Mutating a minibinder against the KH-like domain of Der

The target is the KH-like domain of the GTPase Der from Mycobacterium bovis.

Target sequence: TRIATGPLNTWLTEVTAATPPPVRGGKQPRILFATQATARPPTFVLFTTGFLEAGYRRFLERRLRETFGFDGSPIRVNVRVRE

Starting binder sequence: SPQEARAEDLQAIVADTKEYLADLLAGAKFTAAQAKHMLDNSKELVVIVEQEVAKAEKMKGEFAGEILQALKEMLELAKMMVEFFKETYERLLQ

Backbone model:
């Protein structure tokens, strides 16, 4: 299953507004842009202003699976962090 | 190799971002608040990608050239996103 980038980013904005990433080093990371780089396996690349904690990345993986129906498929979330 | 994998990831990201821009230009609709949000995010994305281009210009290795080229393409796409959302936001304020 491949998710178009527009709907992906709209959905992600809503998810992070409802459940923001944990603060790290006095700063809350923001997710600026996301793409689904591959479909098999589904791999999502996120551009962020800061590091996303492992627990938060697992939360995003779970929500992606629940929302878009990746049941039984491994999902990978790769993060590109602003320096 | 890690460098080869990075080049492949970046090339896929560029391809997806090109499709995204095509969809935007084909008539994506936004509220003023949504356009402002994406404009601000796109501006920060440009900064991230500019920094990655600068690092890649100093990179050595068999796939360094492919990485640099993909990042330069991504930079141009991010700049196009800025212009699209700037124009969209300004239009919605009229």
């Amino acid at each position: 299953t491949r998710i178009a980038t527009g709907p992906l980013n709209t959905w992600l904005t809503e998810v992070t507004a409802a459940t923001p990433p944990p603060v790290r080093g006095g700063k809350q990371p923001r997710i600026l842009f996301a793409t689904q780089a591959t479909a098999r396996p589904p791999t999502f690349v996120l551009f962020t202003t800061g590091f996303l904690e492992a627990g938060y990345r697992r939360f995003l993986e779970r929500r992606l699976r629940e929302t878009f129906g990746f049941d039984g498929s491994p999902i990978r979330v790769n993060v590109r962090v602003r320096e | 190799s890690p460098q080869e994998a990075r080049a492949e990831d970046l090339q896929a990201i560029v391809a997806d971002t090109k499709e995204y821009l095509a969809d935007l230009l084909a008539g994506a609709k936004f509220t003023a608040a949504q356009a402002k949000h994406m404009l601000d995010n796109s501006k920060e994305l440009v900064v991230i990608v500019e920094q990655e281009v600068a690092k890649a210009e100093k990179m050595k290795g068999e796939f360094a050239g492919e990485i640099l080229q993909a990042l330069k393409e991504m930079l141009e796409l991010a700049k196009m996103m800025v212009e699209f959302f700037k124009e969209t936001y300004e239009r919605l304020l009229q």

All structures and binding outcomes described here are computed predictions, not measurements.

How would you describe the predicted impact of I13Q on binding?

Result: Negligible, most likely. In the binder's first helix, Ile13 rests against target Val45 and Phe47. The more polar glutamine keeps Val45 and trades Phe47 for target Ala37, apparently an even exchange. The starting design remains the running best.

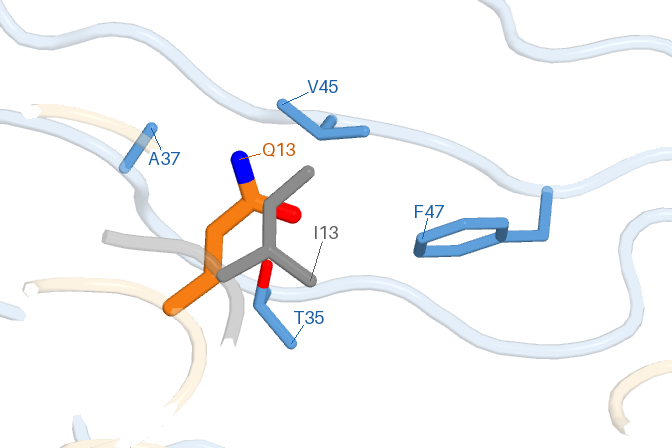
I13Q near target Ala37, Val45 and Phe47, with the old side chain gray, the new one orange and target residues blue. Throughout, dashed lines are the polar contacts of just the one model drawn; some don't hold up in repeat predictions, and the text doesn't count them.

Is the I48W mutant a gain, a loss or neutral for predicted binding?

Result: A large loss. Ile48, in the binder's second helix, fits against target Leu32 and Arg82. With tryptophan there, the binder cannot be placed reliably, which suggests that the double ring is too bulky for this spot.

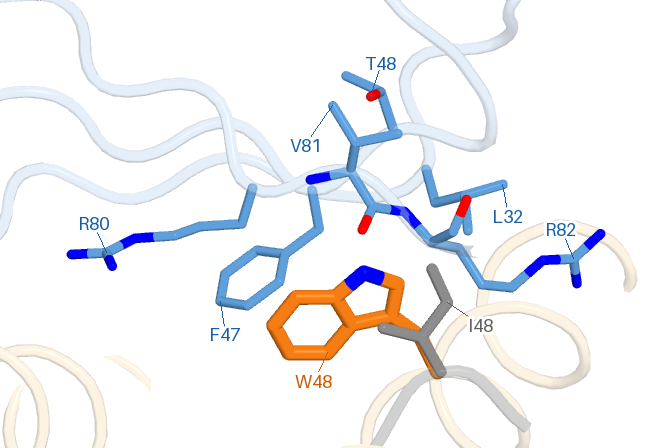
I48W beside target Leu32, Phe47 and Arg82.

Is M38F expected to make the binder stickier to the target?

Result: Yes, stickier. Met38, in the binder's second helix, has no lasting contact with the target, whereas phenylalanine reaches target Asn9. The ring may add useful packing, although binder Asn41 loses its hydrogen bond to the backbone of target Leu32. This mutant becomes the running best.

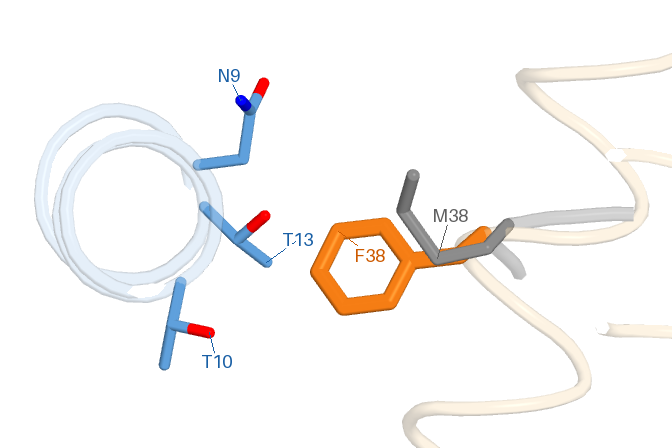
M38F beside target Asn9, Thr10 and Thr13.

In the model, does F38P tighten or loosen the complex?

Result: It loosens the complex greatly. The contact with target Asn9 disappears, and neighboring binder His37 lets go of target Thr13. Proline cannot donate the backbone hydrogen bond a helix relies on, so it probably distorts this stretch.

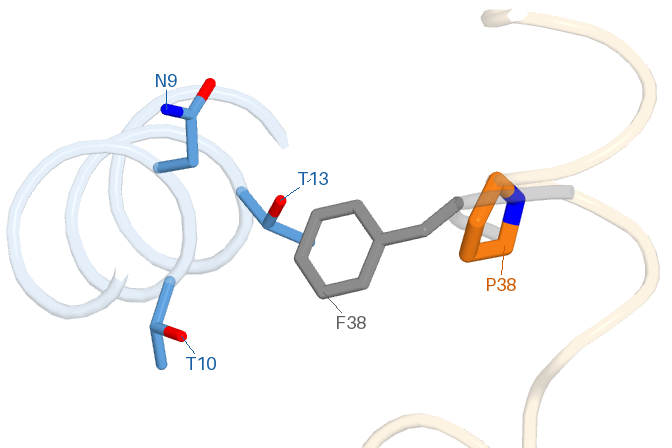
F38P with target Asn9, Thr10 and Thr13.

What impact is H37Y predicted to have on binding?

Result: Very little, most likely. Binder His37 both touches and hydrogen-bonds to target Thr13. Tyrosine keeps the touch without the bond, while binder Phe38 also reaches Thr13, perhaps compensating. The running best keeps histidine.

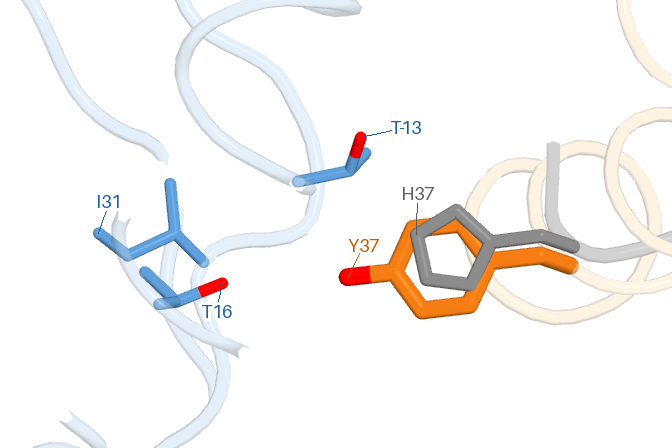
H37Y near target Thr13, Thr16 and Ile31.

Would you label Y20H a gain, a loss or neutral for modelled binding?

Result: A large loss. Tyr20, in the binder's first helix, lies across target Thr5, Gly6 and Phe33. Histidine instead hydrogen-bonds to target Arg2 and the backbone of Gln36. The binder shifts, its Asp16 loses a salt bridge to Arg2, and its Thr17 leaves Phe33. The new polar bonds seem a poor substitute for tyrosine's packing.

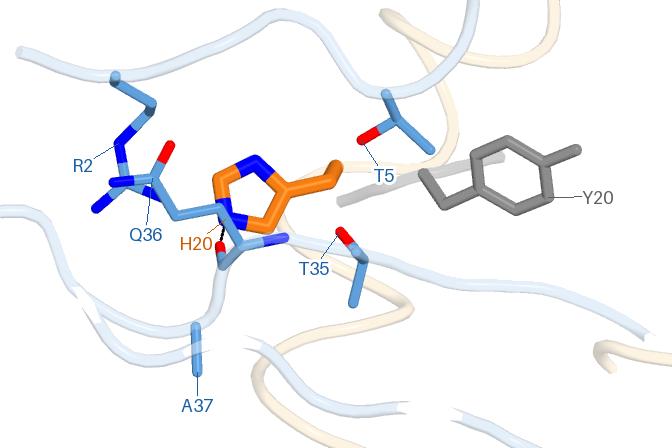
Y20H near target Arg2, Thr5 and Gln36, with the old binder laid onto the new pose.

Does I13V make the binder stickier in the prediction?

Result: Yes, stickier. Valine, one carbon smaller, still meets target Val45 and Phe47. Elsewhere, binder Asp9 gains a hydrogen bond to target Asn78, binder Ala12 meets target Ala37, and binder Glu44 forms a salt bridge with target Arg82. The smaller side chain may let the helices settle more snugly. I13V joins the running best.

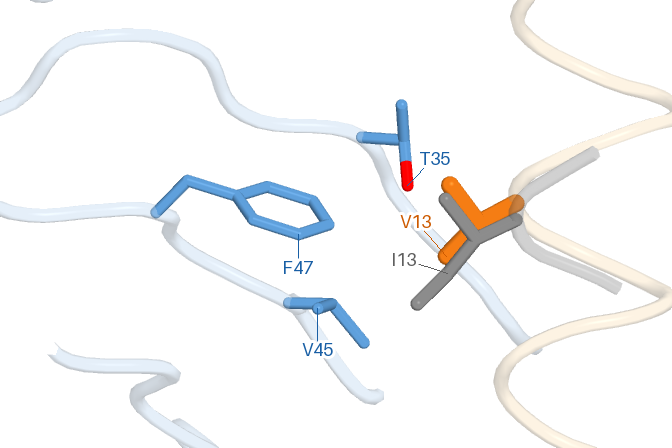
I13V beside target Thr35, Val45 and Phe47.

Does D9N tighten or loosen the computed complex?

Result: Neither; it holds about as well. Asp9, in the binder's first helix, hydrogen-bonds to target Asn78, while its uncharged replacement only grazes target Ala37, Thr38 and Asn78. That bond appears to matter little, and the mutation is not kept.

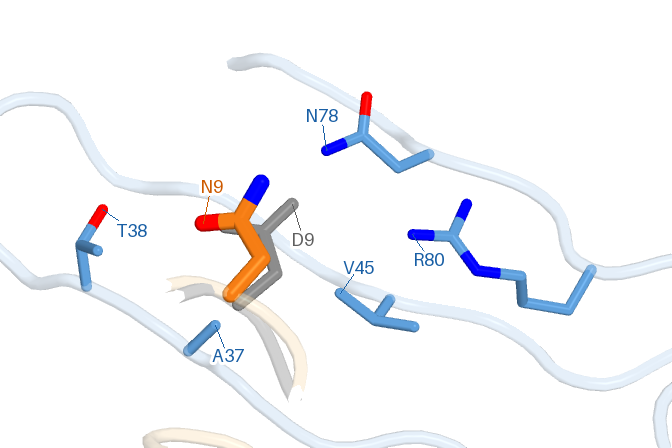
D9N near target Ala37, Thr38 and Asn78.

How would you describe the expected effect of Y20L on binding?

Result: Strongly negative, most likely. Leucine still touches target Thr5 and Phe33 but misses Gly6. Glycine leaves the backbone exposed, and a flat ring plausibly covers such a surface better than a shorter, branched side chain.

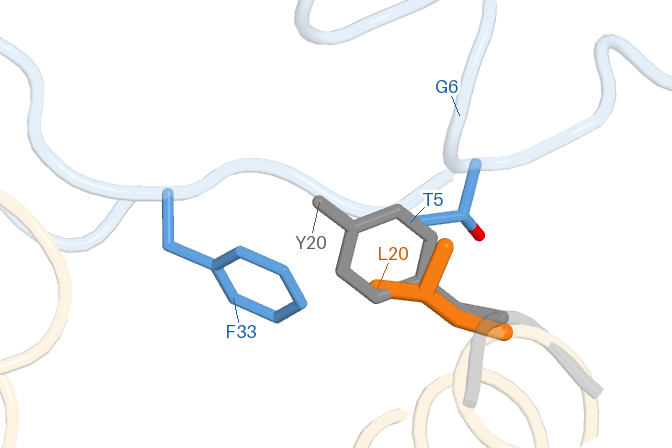
Y20L beside target Thr5, Gly6 and Phe33.

Does L45V count as a gain, a loss or neutral for predicted binding?

Result: Neutral. Leu45, in the binder's second helix, sits against target Phe33 and Phe47. Valine keeps Phe47 and exchanges Phe33 for target Leu32, so the contact stays hydrophobic. The running best retains leucine.

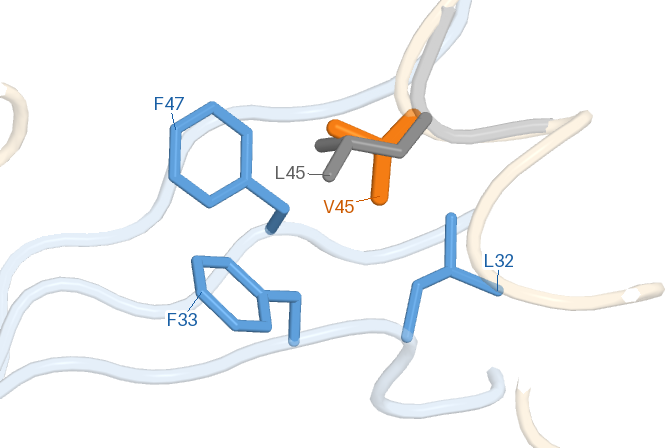
L45V among target Leu32, Phe33 and Phe47.

Is I48L predicted to make the binder stickier?

Result: Yes, stickier. In the running best, Ile48 contacts target Leu32, Phe47 and Arg82. Leucine swaps Leu32 for target Val81, and binder Asn41 gains a hydrogen bond to the backbone of target Ile31. Given the tryptophan result, this site seems to suit a medium-sized hydrophobic group, with leucine's branching the better fit. I48L is carried forward.

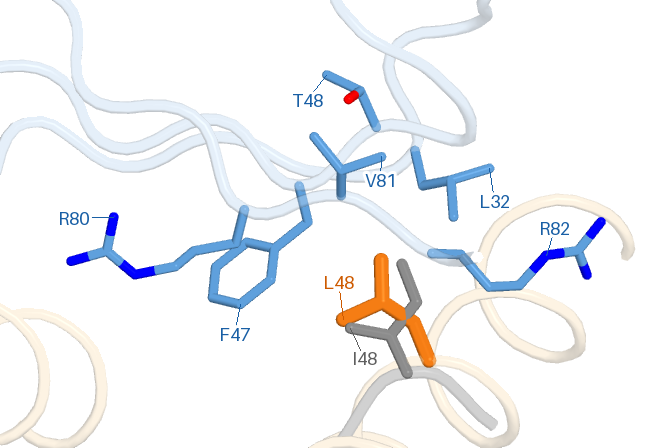
I48L among target Leu32, Phe47, Val81 and Arg82.

In the model, do Y20Q, H37S and N41L together tighten or loosen the complex?

Result: They loosen it greatly. The original side chains cover target Thr5, Gly6 and Phe33 and hydrogen-bond to target Thr13 and the Ile31 backbone. The mutant has no dependable bound arrangement, so its contacts are unknown. Losing binder Tyr20 is a plausible cause, but the three effects cannot be separated.

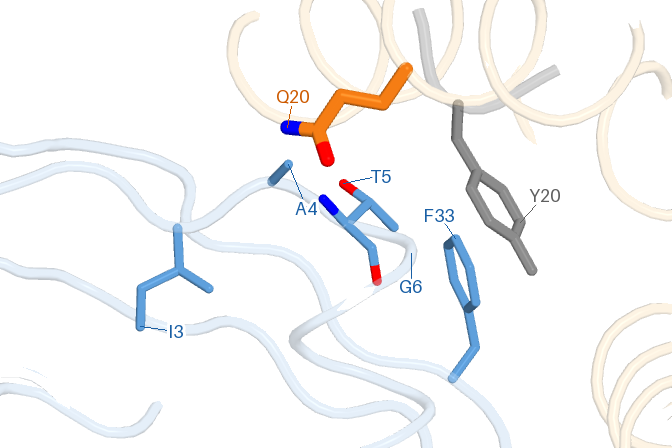
Y20Q near target Thr5, Gly6 and Phe33, with the mutant laid onto the earlier design's pose.

What is the predicted impact of Y20N on binding?

Result: Strongly negative, most likely. Small, polar asparagine merely brushes target Arg2 and Thr5, leaving Gly6 and Phe33. The binder moves, its Thr17 parts from target Phe33, and its His37 loses the bond to target Thr13. As with histidine, the shift suggests that tyrosine helps seat the whole binder.

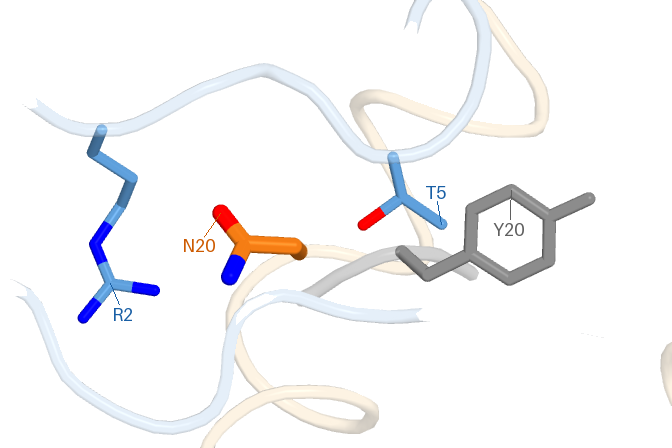
Y20N near target Arg2 and Thr5, with the old binder laid onto the new pose.

Is D16A a gain, a loss or neutral for computed binding?

Result: Neutral. Asp16, in the binder's first helix, forms a salt bridge with target Arg2 and leans on target Thr35. Alanine keeps only the Thr35 contact. The bridge may be worth little because water competes for both charges. The running best is unchanged.

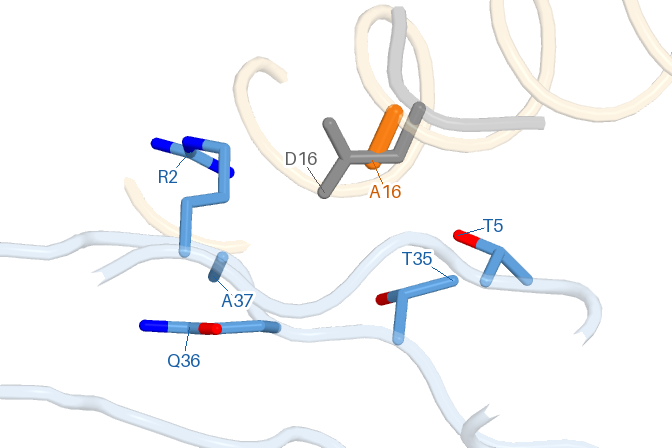
D16A near target Arg2 and Thr35.

Are D16L, Y20M and E44A together expected to make the binder stickier?

Result: No, far less sticky. Binder Leu16 meets target Ala37 and Val45 in place of Arg2 and Thr35. Binder Met20 keeps target Thr5 and Phe33 and adds Thr35, but misses Gly6. In the binder's second helix, Ala44 still touches target Leu32 but gives up salt bridges to Arg30 and Arg82. The lost ring and the lost charges could both contribute.

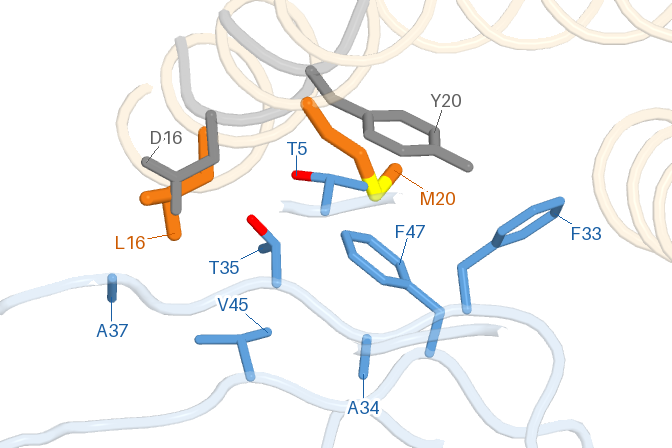
Y20M and D16L near target Thr5, Phe33, Ala37 and Val45, with the old binder laid onto the new pose.

Do R6E, D9L and V47E together tighten or loosen the modelled complex?

Result: They tighten it. In the binder's first helix, Arg6 puts a positive charge near target Arg80, and glutamate turns that pairing into a salt bridge. Binder Leu9 keeps contact with target Val45 and replaces the hydrogen bond to target Asn78 with packing. In the second helix, binder Glu47 forms a salt bridge with target Arg82, which valine only touches. Binder Leu10 and Glu52 also engage Arg80. Better charge matching probably helps, though no single mutation can be credited. All three enter the running best.

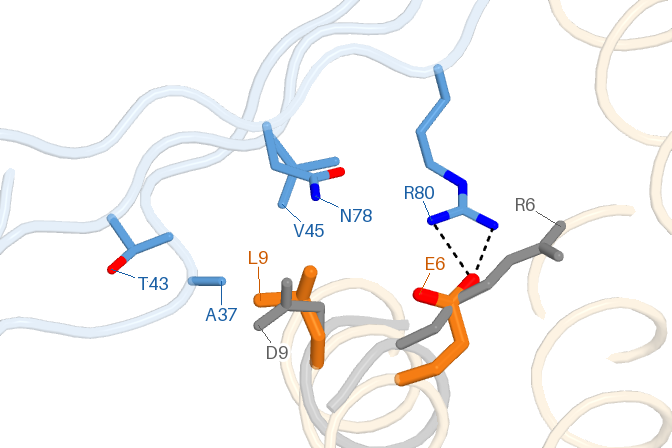
D9L and R6E near target Val45, Asn78 and Arg80.

How would you describe the modelled impact of F38T on binding?

Result: Negligible, most likely. Threonine loses the contact with target Asn9 and finds no steady replacement. The ring therefore seems dispensable in this background, and the contacts do not explain the contrast with M38F. Phenylalanine stays.

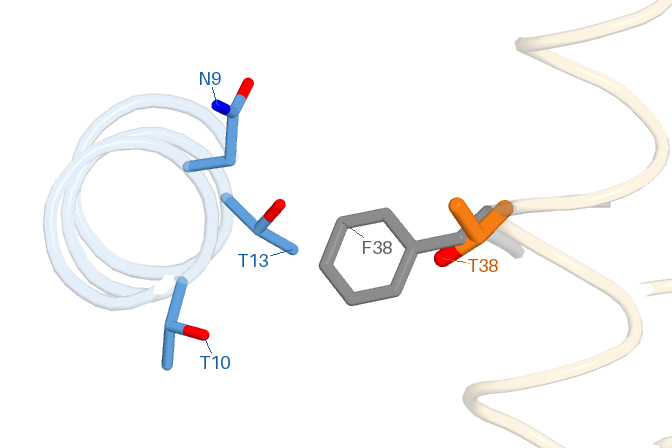
F38T beside target Asn9, Thr10 and Thr13.

Is the combination of D16W, T17F and M74D a gain, a loss or neutral for predicted binding?

Result: A large loss. Before mutation, binder Asp16 pairs with target Arg2, while binder Thr17 and third-helix Met74 both touch target Phe33. No trustworthy placement emerges for the mutant. Crowding by the large rings, a charge beside a hydrophobic surface, or both may be responsible.

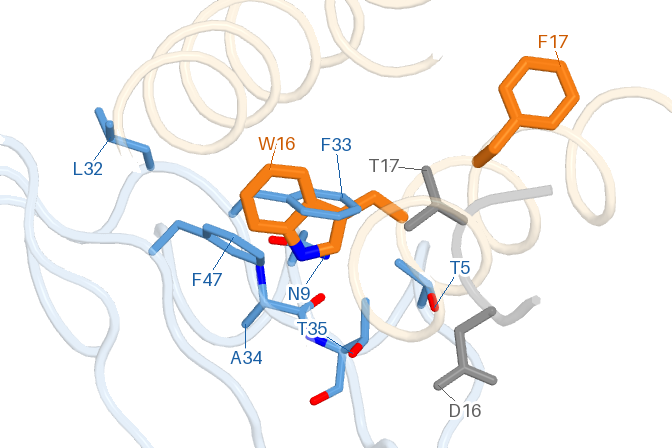
D16W and T17F near target Thr5, Phe33 and Thr35, with the mutant laid onto the earlier design's pose.

Does E19W make the binder stickier in the model?

Result: No, about equally sticky. Neither side chain at this first-helix position holds a contact with the target. Nearby, binder Asp16 exchanges its salt bridge to target Arg2 for a hydrogen bond to target Thr5. The mutation is not kept.

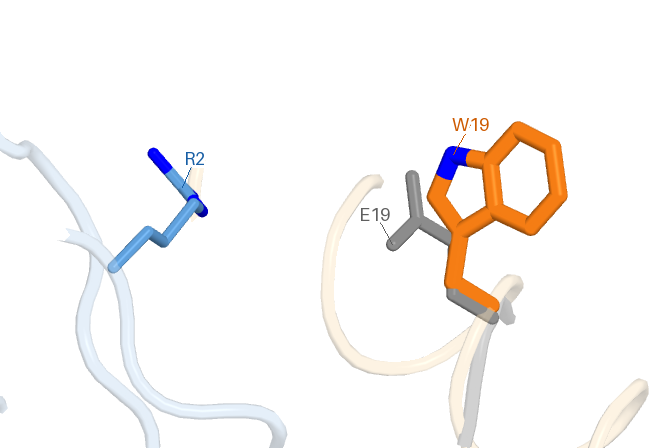
E19W with target Arg2.

The best design overall carries R6E, D9L, I13V, M38F, V47E and I48L. It is predicted to bind far better than the start, with a confidently modelled interface.

Final binder sequence: SPQEAEAELLQAVVADTKEYLADLLAGAKFTAAQAKHFLDNSKELVELVEQEVAKAEKMKGEFAGEILQALKEMLELAKMMVEFFKETYERLLQ

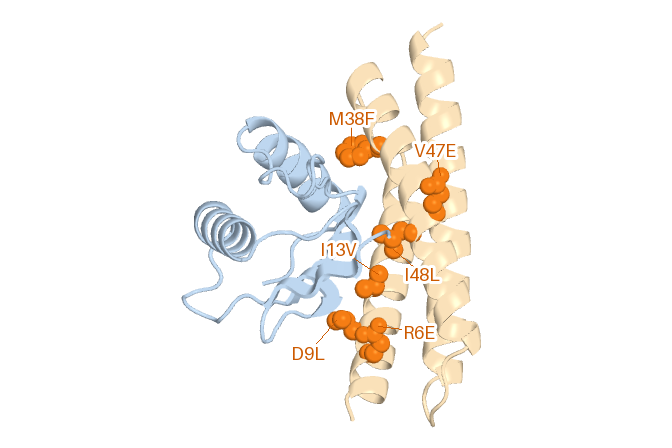
The final complex, with the target pale blue, the binder pale orange and side chains that differ from the start as orange spheres.

What does this target want from a binder? The predictions favor tyrosine at binder position 20, covering target Thr5, Gly6 and Phe33. They also favor modestly sized hydrophobic side chains around target Phe33, Val45 and Phe47: valine at binder position 13, leucine at 48, and leucine or valine at 45, alongside binder Thr17, Met74 and Met81. Facing target Arg30, Arg80 and Arg82, they favor glutamates at binder positions 6, 44 and 47, with leucine nearby at 9, though this evidence comes from combined mutations. Binder positions 16, 19 and 37 tolerate the single changes tried, and at 38 phenylalanine improves on methionine while threonine does about as well in the final background.

The predictions argue against histidine, leucine or asparagine at binder position 20, tryptophan at 48 and proline at 38. Less certainly, they disfavor a positive charge beside target Arg80, and added bulk combined with a negative charge around target Phe33.